Researcher: The target is a DUF493 domain-containing protein from Deferribacter, possibly just one domain of it: MNINIDEVIEFPTLYTFKIIGINTEIFKNKVILLFQNKKNKNLKFNLSKSNKYLSVTVEVEVINKDELFEIYKKIKNIQGVTYFL

The starting binder is a nanobody, numbered sequentially rather than by an antibody scheme: QVQLQESGGGLVQPGGSLRLSCAASGDFSGINAVGWYRQAPGHQRELVAVKISRILSDYTESVKGRFTISRDNARKMVYLQMNSLKPEDTAVYYCNAVLIPDGYEGFLIDDYWGQGTQVTVSS

In silico complex, binder last:
Amino acid sequence: MNINIDEVIEFPTLYTFKIIGINTEIFKNKVILLFQNKKNKNLKFNLSKSNKYLSVTVEVEVINKDELFEIYKKIKNIQGVTYFL
Amino acid sequence: QVQLQESGGGLVQPGGSLRLSCAASGDFSGINAVGWYRQAPGHQRELVAVKISRILSDYTESVKGRFTISRDNARKMVYLQMNSLKPEDTAVYYCNAVLIPDGYEGFLIDDYWGQGTQVTVSS
């Protein structure tokens, strides 16, 4: 896994993740679990036009670089994830 | 609609460097991820580098430490700096952008590709 953090960010910061995967309860629940213990504003769900994909948008307070990197690593490993930002 | 145009390819000796450019035009609002892929003859198109966010990039293992993806949103440009080039880097390189706009009846995934630019690494 070769994920690198390229820019300087001042922490703590509010950070918005966008995670897209297959529209299954397994994928949805794994995303919910990932953020259950985080200070977040909300999780917003949207379906693709075909209903095949689920989009999850979540705003989270991230306290440092290590936490941000950890979250992205966990997102990348979610079964059914297609895109994440 | 977004249109992508690559430039900067060419013939270079092993160990040399090239900088690929990708110019975006059209409705570029909502571009969420940009990347570079490559395809050598007889091979499938493979990921080279992706810029997932302003702070996060990922690379295929064979180019890690040699290639750098960067992005200039004001100029609508994506770049790939390729250093220490090897013959196995010879391929057509494609710029890619993925947009995830919210549509009237749900979100869409819009996947845009350039036409490609040839990179040839040969002595």

How does it sit?

Modeller: All the structures and binding outcomes here are computed, not measured. The binder's CDR2 runs along the target's N-terminal segment, with backbone hydrogen bonds to N4 and D6. Binder residues K51, R54 and D58 form salt bridges with the target's D6, E7 and K76, respectively. CDR3 reaches the target's N46 to K49 stretch and the nearby sheet, while all three CDRs touch the C-terminal strand, Y83 to L85.

Researcher: The first trial is S57H. This CDR2 serine pairs its backbone with the target's N4 and hydrogen-bonds to D6. What happens?

Modeller: Predicted affinity is lower, and the variant has no reliable placement on the target. Histidine may be too bulky beside the paired backbones, or unable to reproduce the hydroxyl's bond to D6.

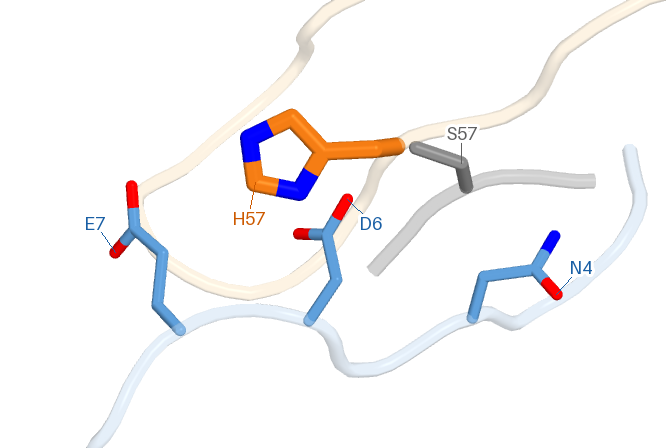
Binder mutation S57H near N4, D6 and E7, with the old side chain gray, the new one orange and target residues blue. The close-ups each come from a single predicted structure, whose polar contacts are dashed; the text follows the consensus of the predictions, so the two can differ.

Researcher: Next is N32L/D58Q. In CDR1, N32 rests against the target's L85. In CDR2, D58 touches the target's N2 and I3, bonds to the N2 backbone and forms that salt bridge with K76.

Modeller: The pair underperforms in silico, and its position is uncertain. Glutamine lacks the charge that complements K76, but this trial cannot separate the two mutations.

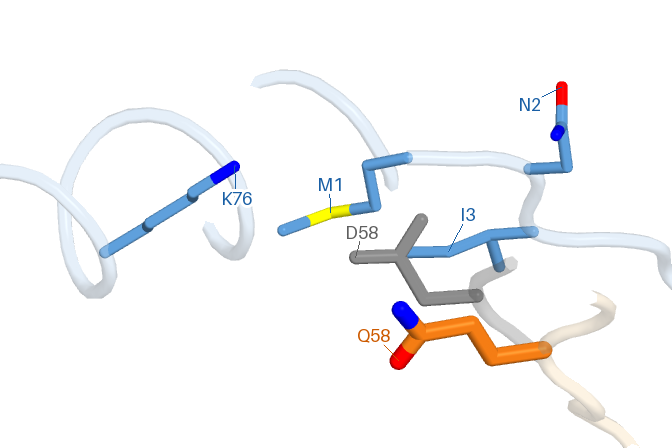
Binder mutation D58Q with target residues M1, N2, I3 and K76.

Researcher: And N32L alone, at that contact with the target's L85?

Modeller: Also a predicted loss, again without a dependable structure. Leucine beside leucine sounds suitable, but the asparagine may help shape CDR1. Since N32L hurts by itself, the effect of D58Q remains open.

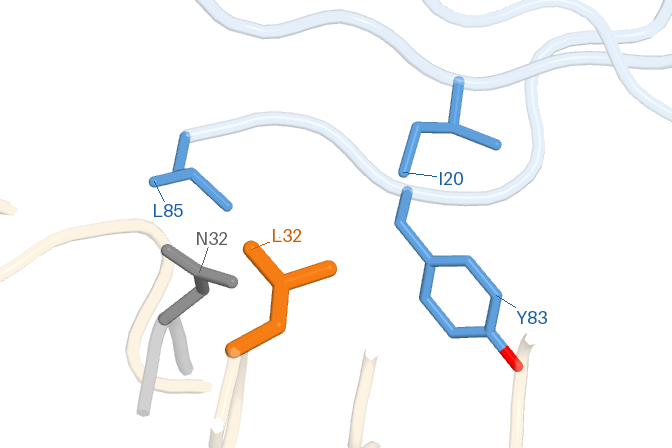
Binder mutation N32L with target residues I20, Y83 and L85.

Researcher: What about its neighbour, with A33I? The alanine only grazes the target's L85.

Modeller: That is predicted to bind far more tightly. I33 lies against both Y83 and L85 of the target, so the larger, branched side chain probably fills hydrophobic space that a methyl group left open. The A33I variant becomes the working design.

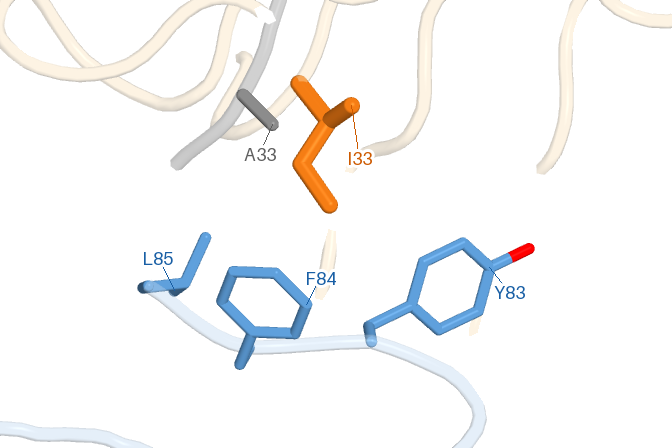
Binder mutation A33I with target residues Y83, F84 and L85.

Researcher: Then S57I/F107W. S57 now only brushes the target's M1 to N4. F107, in CDR3, contacts the target's I20, N46 to S48 and Y53 to S55, and pairs its backbone with L47 and K49.

Modeller: Predicted binding is much weaker, with no trustworthy arrangement of the complex. Tryptophan may overfill the phenylalanine's site, and isoleucine removes a hydroxyl while adding bulk. Either could be responsible.

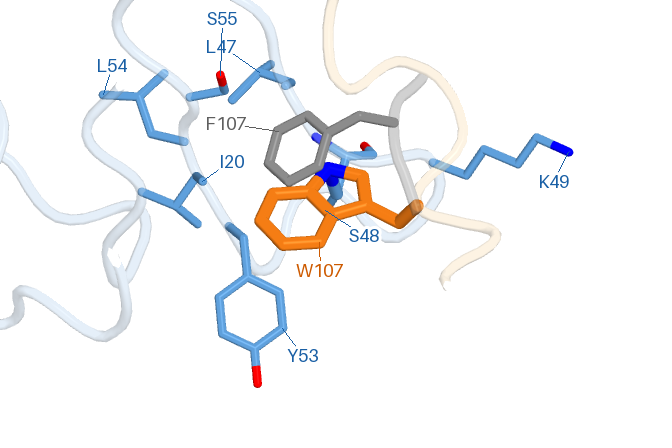
Binder mutation F107W with target residues I20, L47, S48, K49, Y53, L54 and S55.

Researcher: How does R54Y/G106P fare? R54 lies against the target's E7 in a salt bridge, and G106 skims its N46 to K49 stretch.

Modeller: It gives a large predicted loss, and the binder cannot be placed with confidence. Tyrosine gives up the charge pairing, while proline restricts the backbone just before F107. Both are plausible costs.

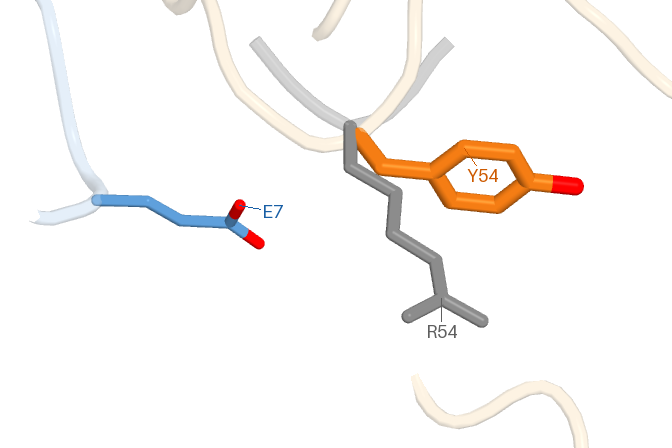
Binder mutation R54Y with target residue E7.

Researcher: Now I52R. This CDR2 isoleucine sits against the target's F84 and L85.

Modeller: Predicted affinity is far lower than the working design's, and no clear binding geometry emerges. With these neighbours, trading a compact hydrophobic side chain for a long, charged one may disturb the fit against the C-terminal strand.

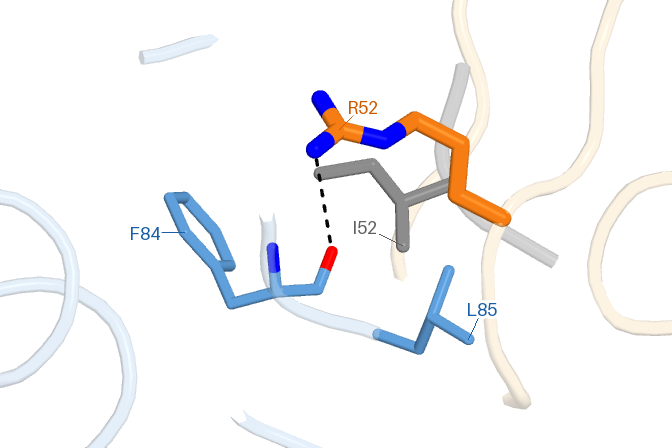
Binder mutation I52R with target residues F84 and L85.

Researcher: What of L56P/F107Y? L56, in CDR2, nestles among the target's M1, I3, Y72 and F84, while F107 has its broad contact around L47 and Y53.

Modeller: This underperforms badly in silico, leaving the pose unresolved. Proline could distort CDR2 where it follows the target's strand, and tyrosine adds a hydroxyl that may lack room or a partner. The blame cannot be divided.

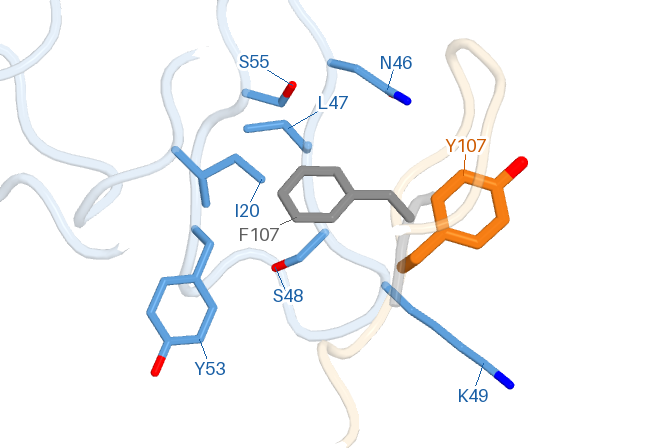
Binder mutation F107Y, laid onto the earlier design's pose, with target residues I20, N46 to K49, Y53 and S55.

Researcher: G106M/I109K changes two CDR3 positions. G106 lightly touches the target's N46 to K49, and I109 leans on its Y53 and Y83.

Modeller: The variant is predicted to bind much more weakly, with no settled orientation. Lysine brings a charge to a hydrophobic contact, and methionine adds bulk where the loop may need glycine's flexibility.

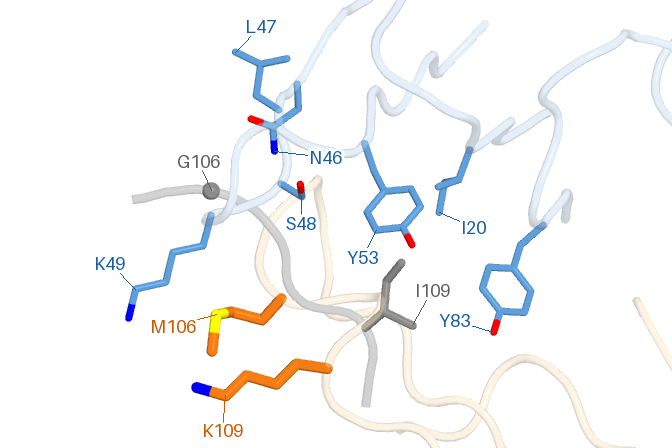
Binder mutations G106M/I109K, laid onto the earlier design's pose, with target residues I20, N46 to K49, Y53 and Y83.

Researcher: And I52L/F107P? I52 meets the target's F84 and L85, and F107 supplies both ring contacts and backbone bonds to the target's L47 and K49.

Modeller: Another large predicted loss, with contacts too uncertain to describe. Proline removes both the aromatic ring and the backbone NH, making it the likelier cause, though I52L is not tested alone.

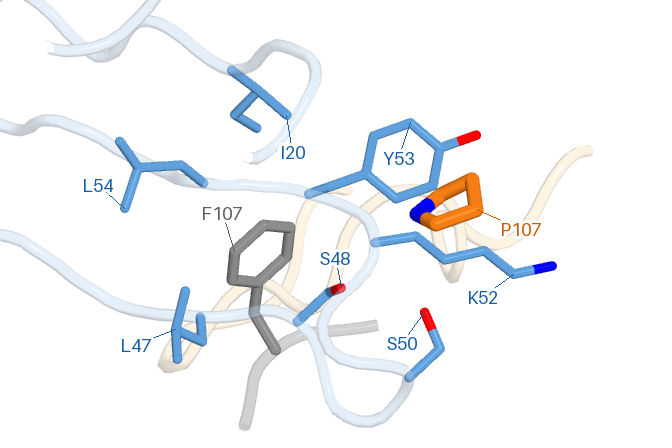
Binder mutation F107P, laid onto the earlier design's pose, with target residues I20, L47, S48, S50 and K52 to L54.

Researcher: Also in CDR3 is I100Y/D102A. I100 rests on the target's I20 and Y83, while D102 makes only glancing contact with its K18 and N46.

Modeller: Predicted binding is far weaker, and the complex is poorly defined. Tyrosine may crowd the sheet, and alanine removes a negative charge near K18.

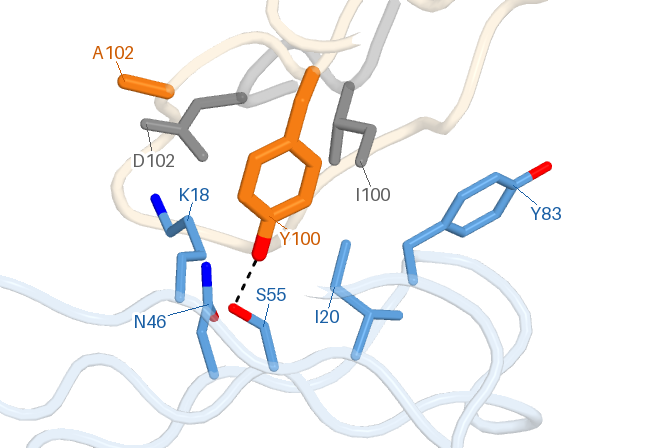
Binder mutations I100Y/D102A with target residues K18, I20, N46, S55 and Y83.

Researcher: What does L56Y do in the site formed by the target's M1, I3, Y72 and F84?

Modeller: It underperforms in silico. Y56 still reaches I3, Y72 and F84, but no longer M1. The site seems to admit a ring while suiting a smaller aliphatic side chain better.

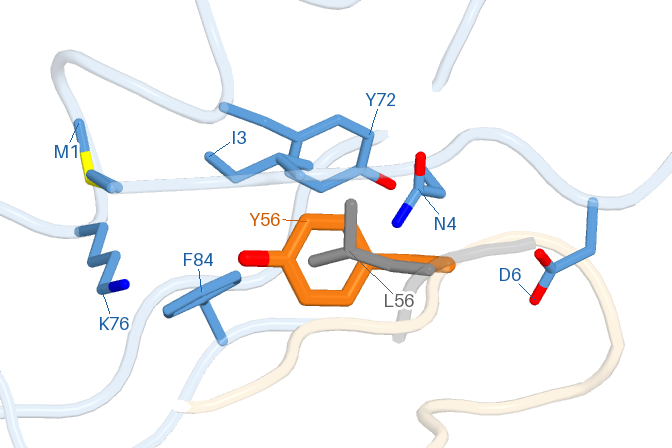
Binder mutation L56Y with target residues M1, I3, N4, D6, Y72, K76 and F84.

Researcher: E105D/G106A is a pair of small changes. E105 grazes the target's S48 and K49, and G106 skims N46 to K49.

Modeller: Predicted affinity is lower. D105 now brushes the target's N46 instead, and A106 keeps the glycine's faint contacts. These explain little, although a shorter acid or a less flexible loop could matter.

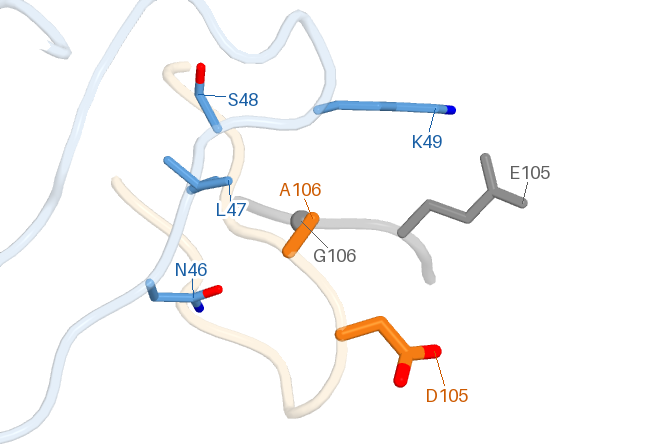
Binder mutations E105D/G106A with target residues N46, L47, S48 and K49.

Researcher: Next comes L108E/D111E, both in CDR3. L108 lies along the target's K49, and D111 has no lasting contact with the target.

Modeller: This is a predicted gain, and it becomes the working design. E108 keeps the contact with K49 and adds a salt bridge, while E111 hydrogen-bonds to the target's Y83. Elsewhere, binder I100 reaches L85, and the backbones of P101 and E105 bond to K18 and N46. Binder F107 loses its backbone bond to L47 and its contact with L54, and I109 leaves Y53. Charge pairing and glutamate's longer reach could both help, but neither mutation is isolated.

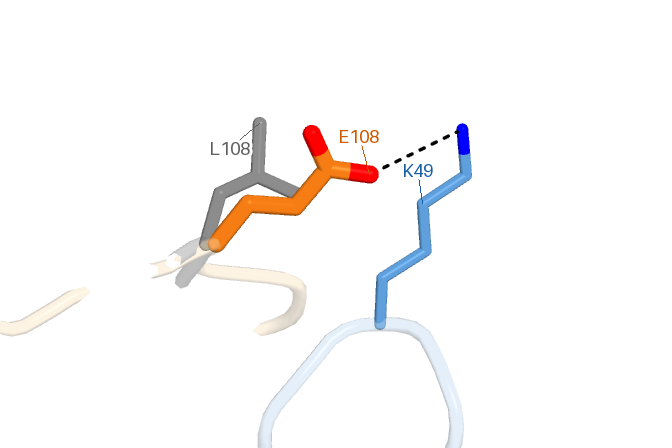
Binder mutation L108E with target residue K49.

Researcher: On that background, what about I52R/L56I? I52 touches the target's F84 and L85, and L56 touches its M1, I3, Y72 and F84.

Modeller: The pair outperforms the working design in silico and replaces it. R52 keeps only F84, while I56 contacts I3, I5 and Y72. Binder S57 regains a hydrogen bond to D6, and Y59 lies against N4 and pairs its backbone with N2. CDR3 gives up the I100 contact with L85, the P101 bond to K18 and the F107 contact with I20.

CDR2 probably settles more fully along the target's N-terminal strand. I52R alone was a large predicted loss, so its effect may depend on L56I or the intervening CDR3 mutations, or it may be a cost that L56I outweighs.

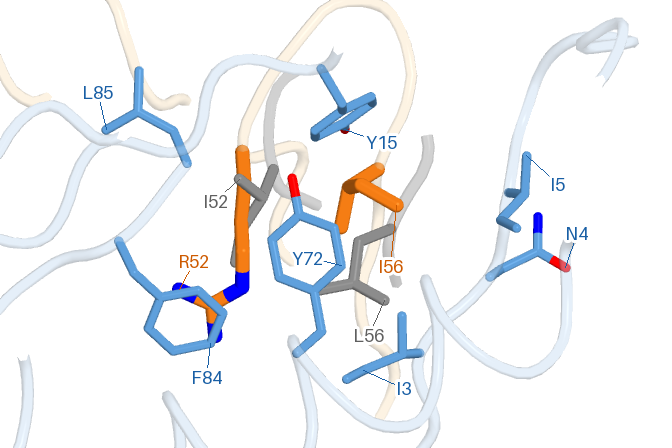
Binder mutations I52R/L56I with target residues I3, N4, I5, Y15, Y72, F84 and L85.

Researcher: Then Y59W/G103N. Y59, in CDR2, has those contacts with the target's N2 and N4, and G103, in CDR3, just grazes N46.

Modeller: Predicted binding is weaker. W59 retains the backbone pairing and lies against N2 and N4, while N103 brushes N46 and K49. Binder D102 gains a bond to N46, and F107 recovers I20 and its backbone bond to L47. However, binder D58 loses its bond to N2, E105 its bond to N46, and I100 its contact with Y83. With such mixed changes, the contacts offer no clear cause.

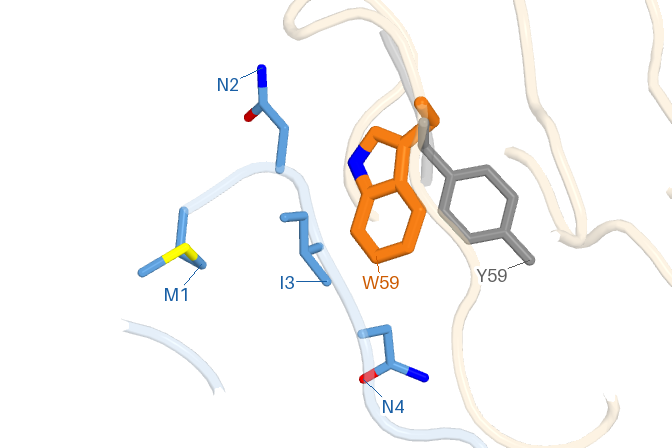
Binder mutation Y59W with target residues M1, N2, I3 and N4.

Researcher: And Y59K alone, replacing the ring that rests on the target's N4 beside the backbone bond to N2?

Modeller: Predicted affinity drops sharply. K59 only skims N2, losing both contacts, and binder D58 no longer bonds to the N2 backbone. Contacts gained between binder F107 and target I20, and binder E111 and target Y83, do not compensate. The flat ring probably steadies the strand pairing in a way flexible lysine cannot.

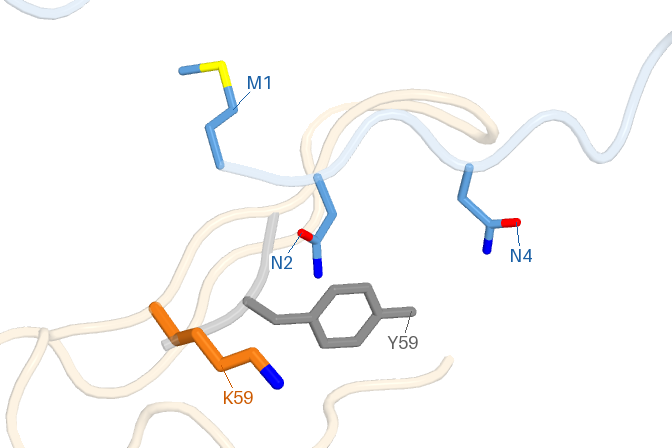
Binder mutation Y59K with target residues M1, N2 and N4.

Researcher: What about D102N/E108P? D102 now lies against the target's K18 and E108 against its K49, each in a salt bridge.

Modeller: It is predicted to bind far more weakly. N102 hydrogen-bonds to K18, as does the binder's P101 backbone, but P108 makes no persistent contact. Binder E105 also loses its bonds to N46 and L47. Removing both charge pairs is a likely cause, and proline may reshape the loop as well.

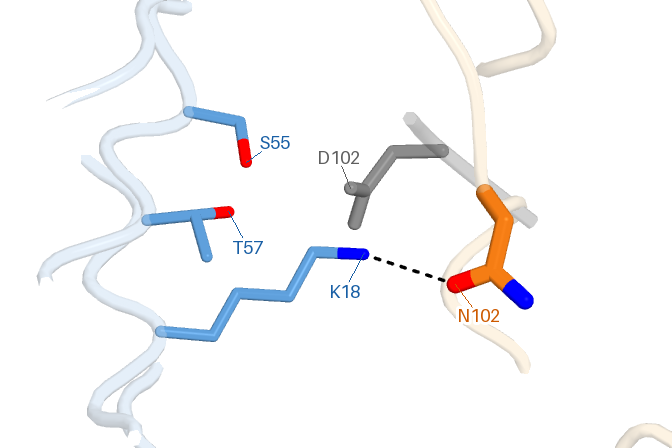
Binder mutation D102N with target residues K18, S55 and T57.

Researcher: Which design comes out best overall?

Modeller: The one carrying A33I/I52R/L56I/L108E/D111E. Its predicted binding is far stronger than the starting design's, and its interface is modelled with confidence.

Its sequence is: QVQLQESGGGLVQPGGSLRLSCAASGDFSGINIVGWYRQAPGHQRELVAVKRSRIISDYTESVKGRFTISRDNARKMVYLQMNSLKPEDTAVYYCNAVLIPDGYEGFEIDEYWGQGTQVTVSS

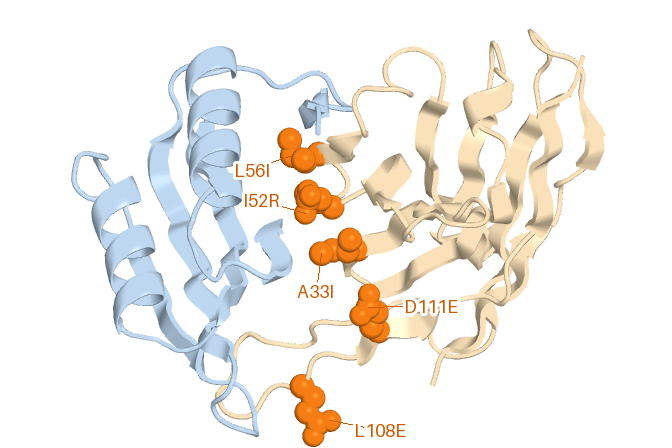
The whole final complex, with the target pale blue, the binder pale orange and side chains that differ from the start as orange spheres.

Researcher: So what does this target want from a binder?

Modeller: The predictions favor hydrophobic cover for the target's C-terminal strand. I33 against Y83 and L85 is the clearest single lesson, with binder V98, I100 and I109 also meeting Y83. They favor CDR2 backbone pairing with the target's N2, N4 and D6, supported by an aliphatic residue at binder position 56, a small serine at 57 and tyrosine at 59. In CDR3, they favor keeping G106 and F107 along the target's L47 to K49, though substitutions there were only tried in pairs.

Around these contacts, the best design matches charges: binder K51 and R54 face the target's D6 and E7, while binder D58, D102 and E108 face K76, K18 and K49. The case for R52 depends on context, and E111's bond to Y83 does not persist in the final complex.

The predictions argue against leucine at binder position 32, tyrosine at 56, histidine at 57 and lysine at 59. More tentatively, since the evidence comes from paired mutations, they disfavor prolines in the contacting loops, larger rings at 100 or 107, and removing the charges that complement the target.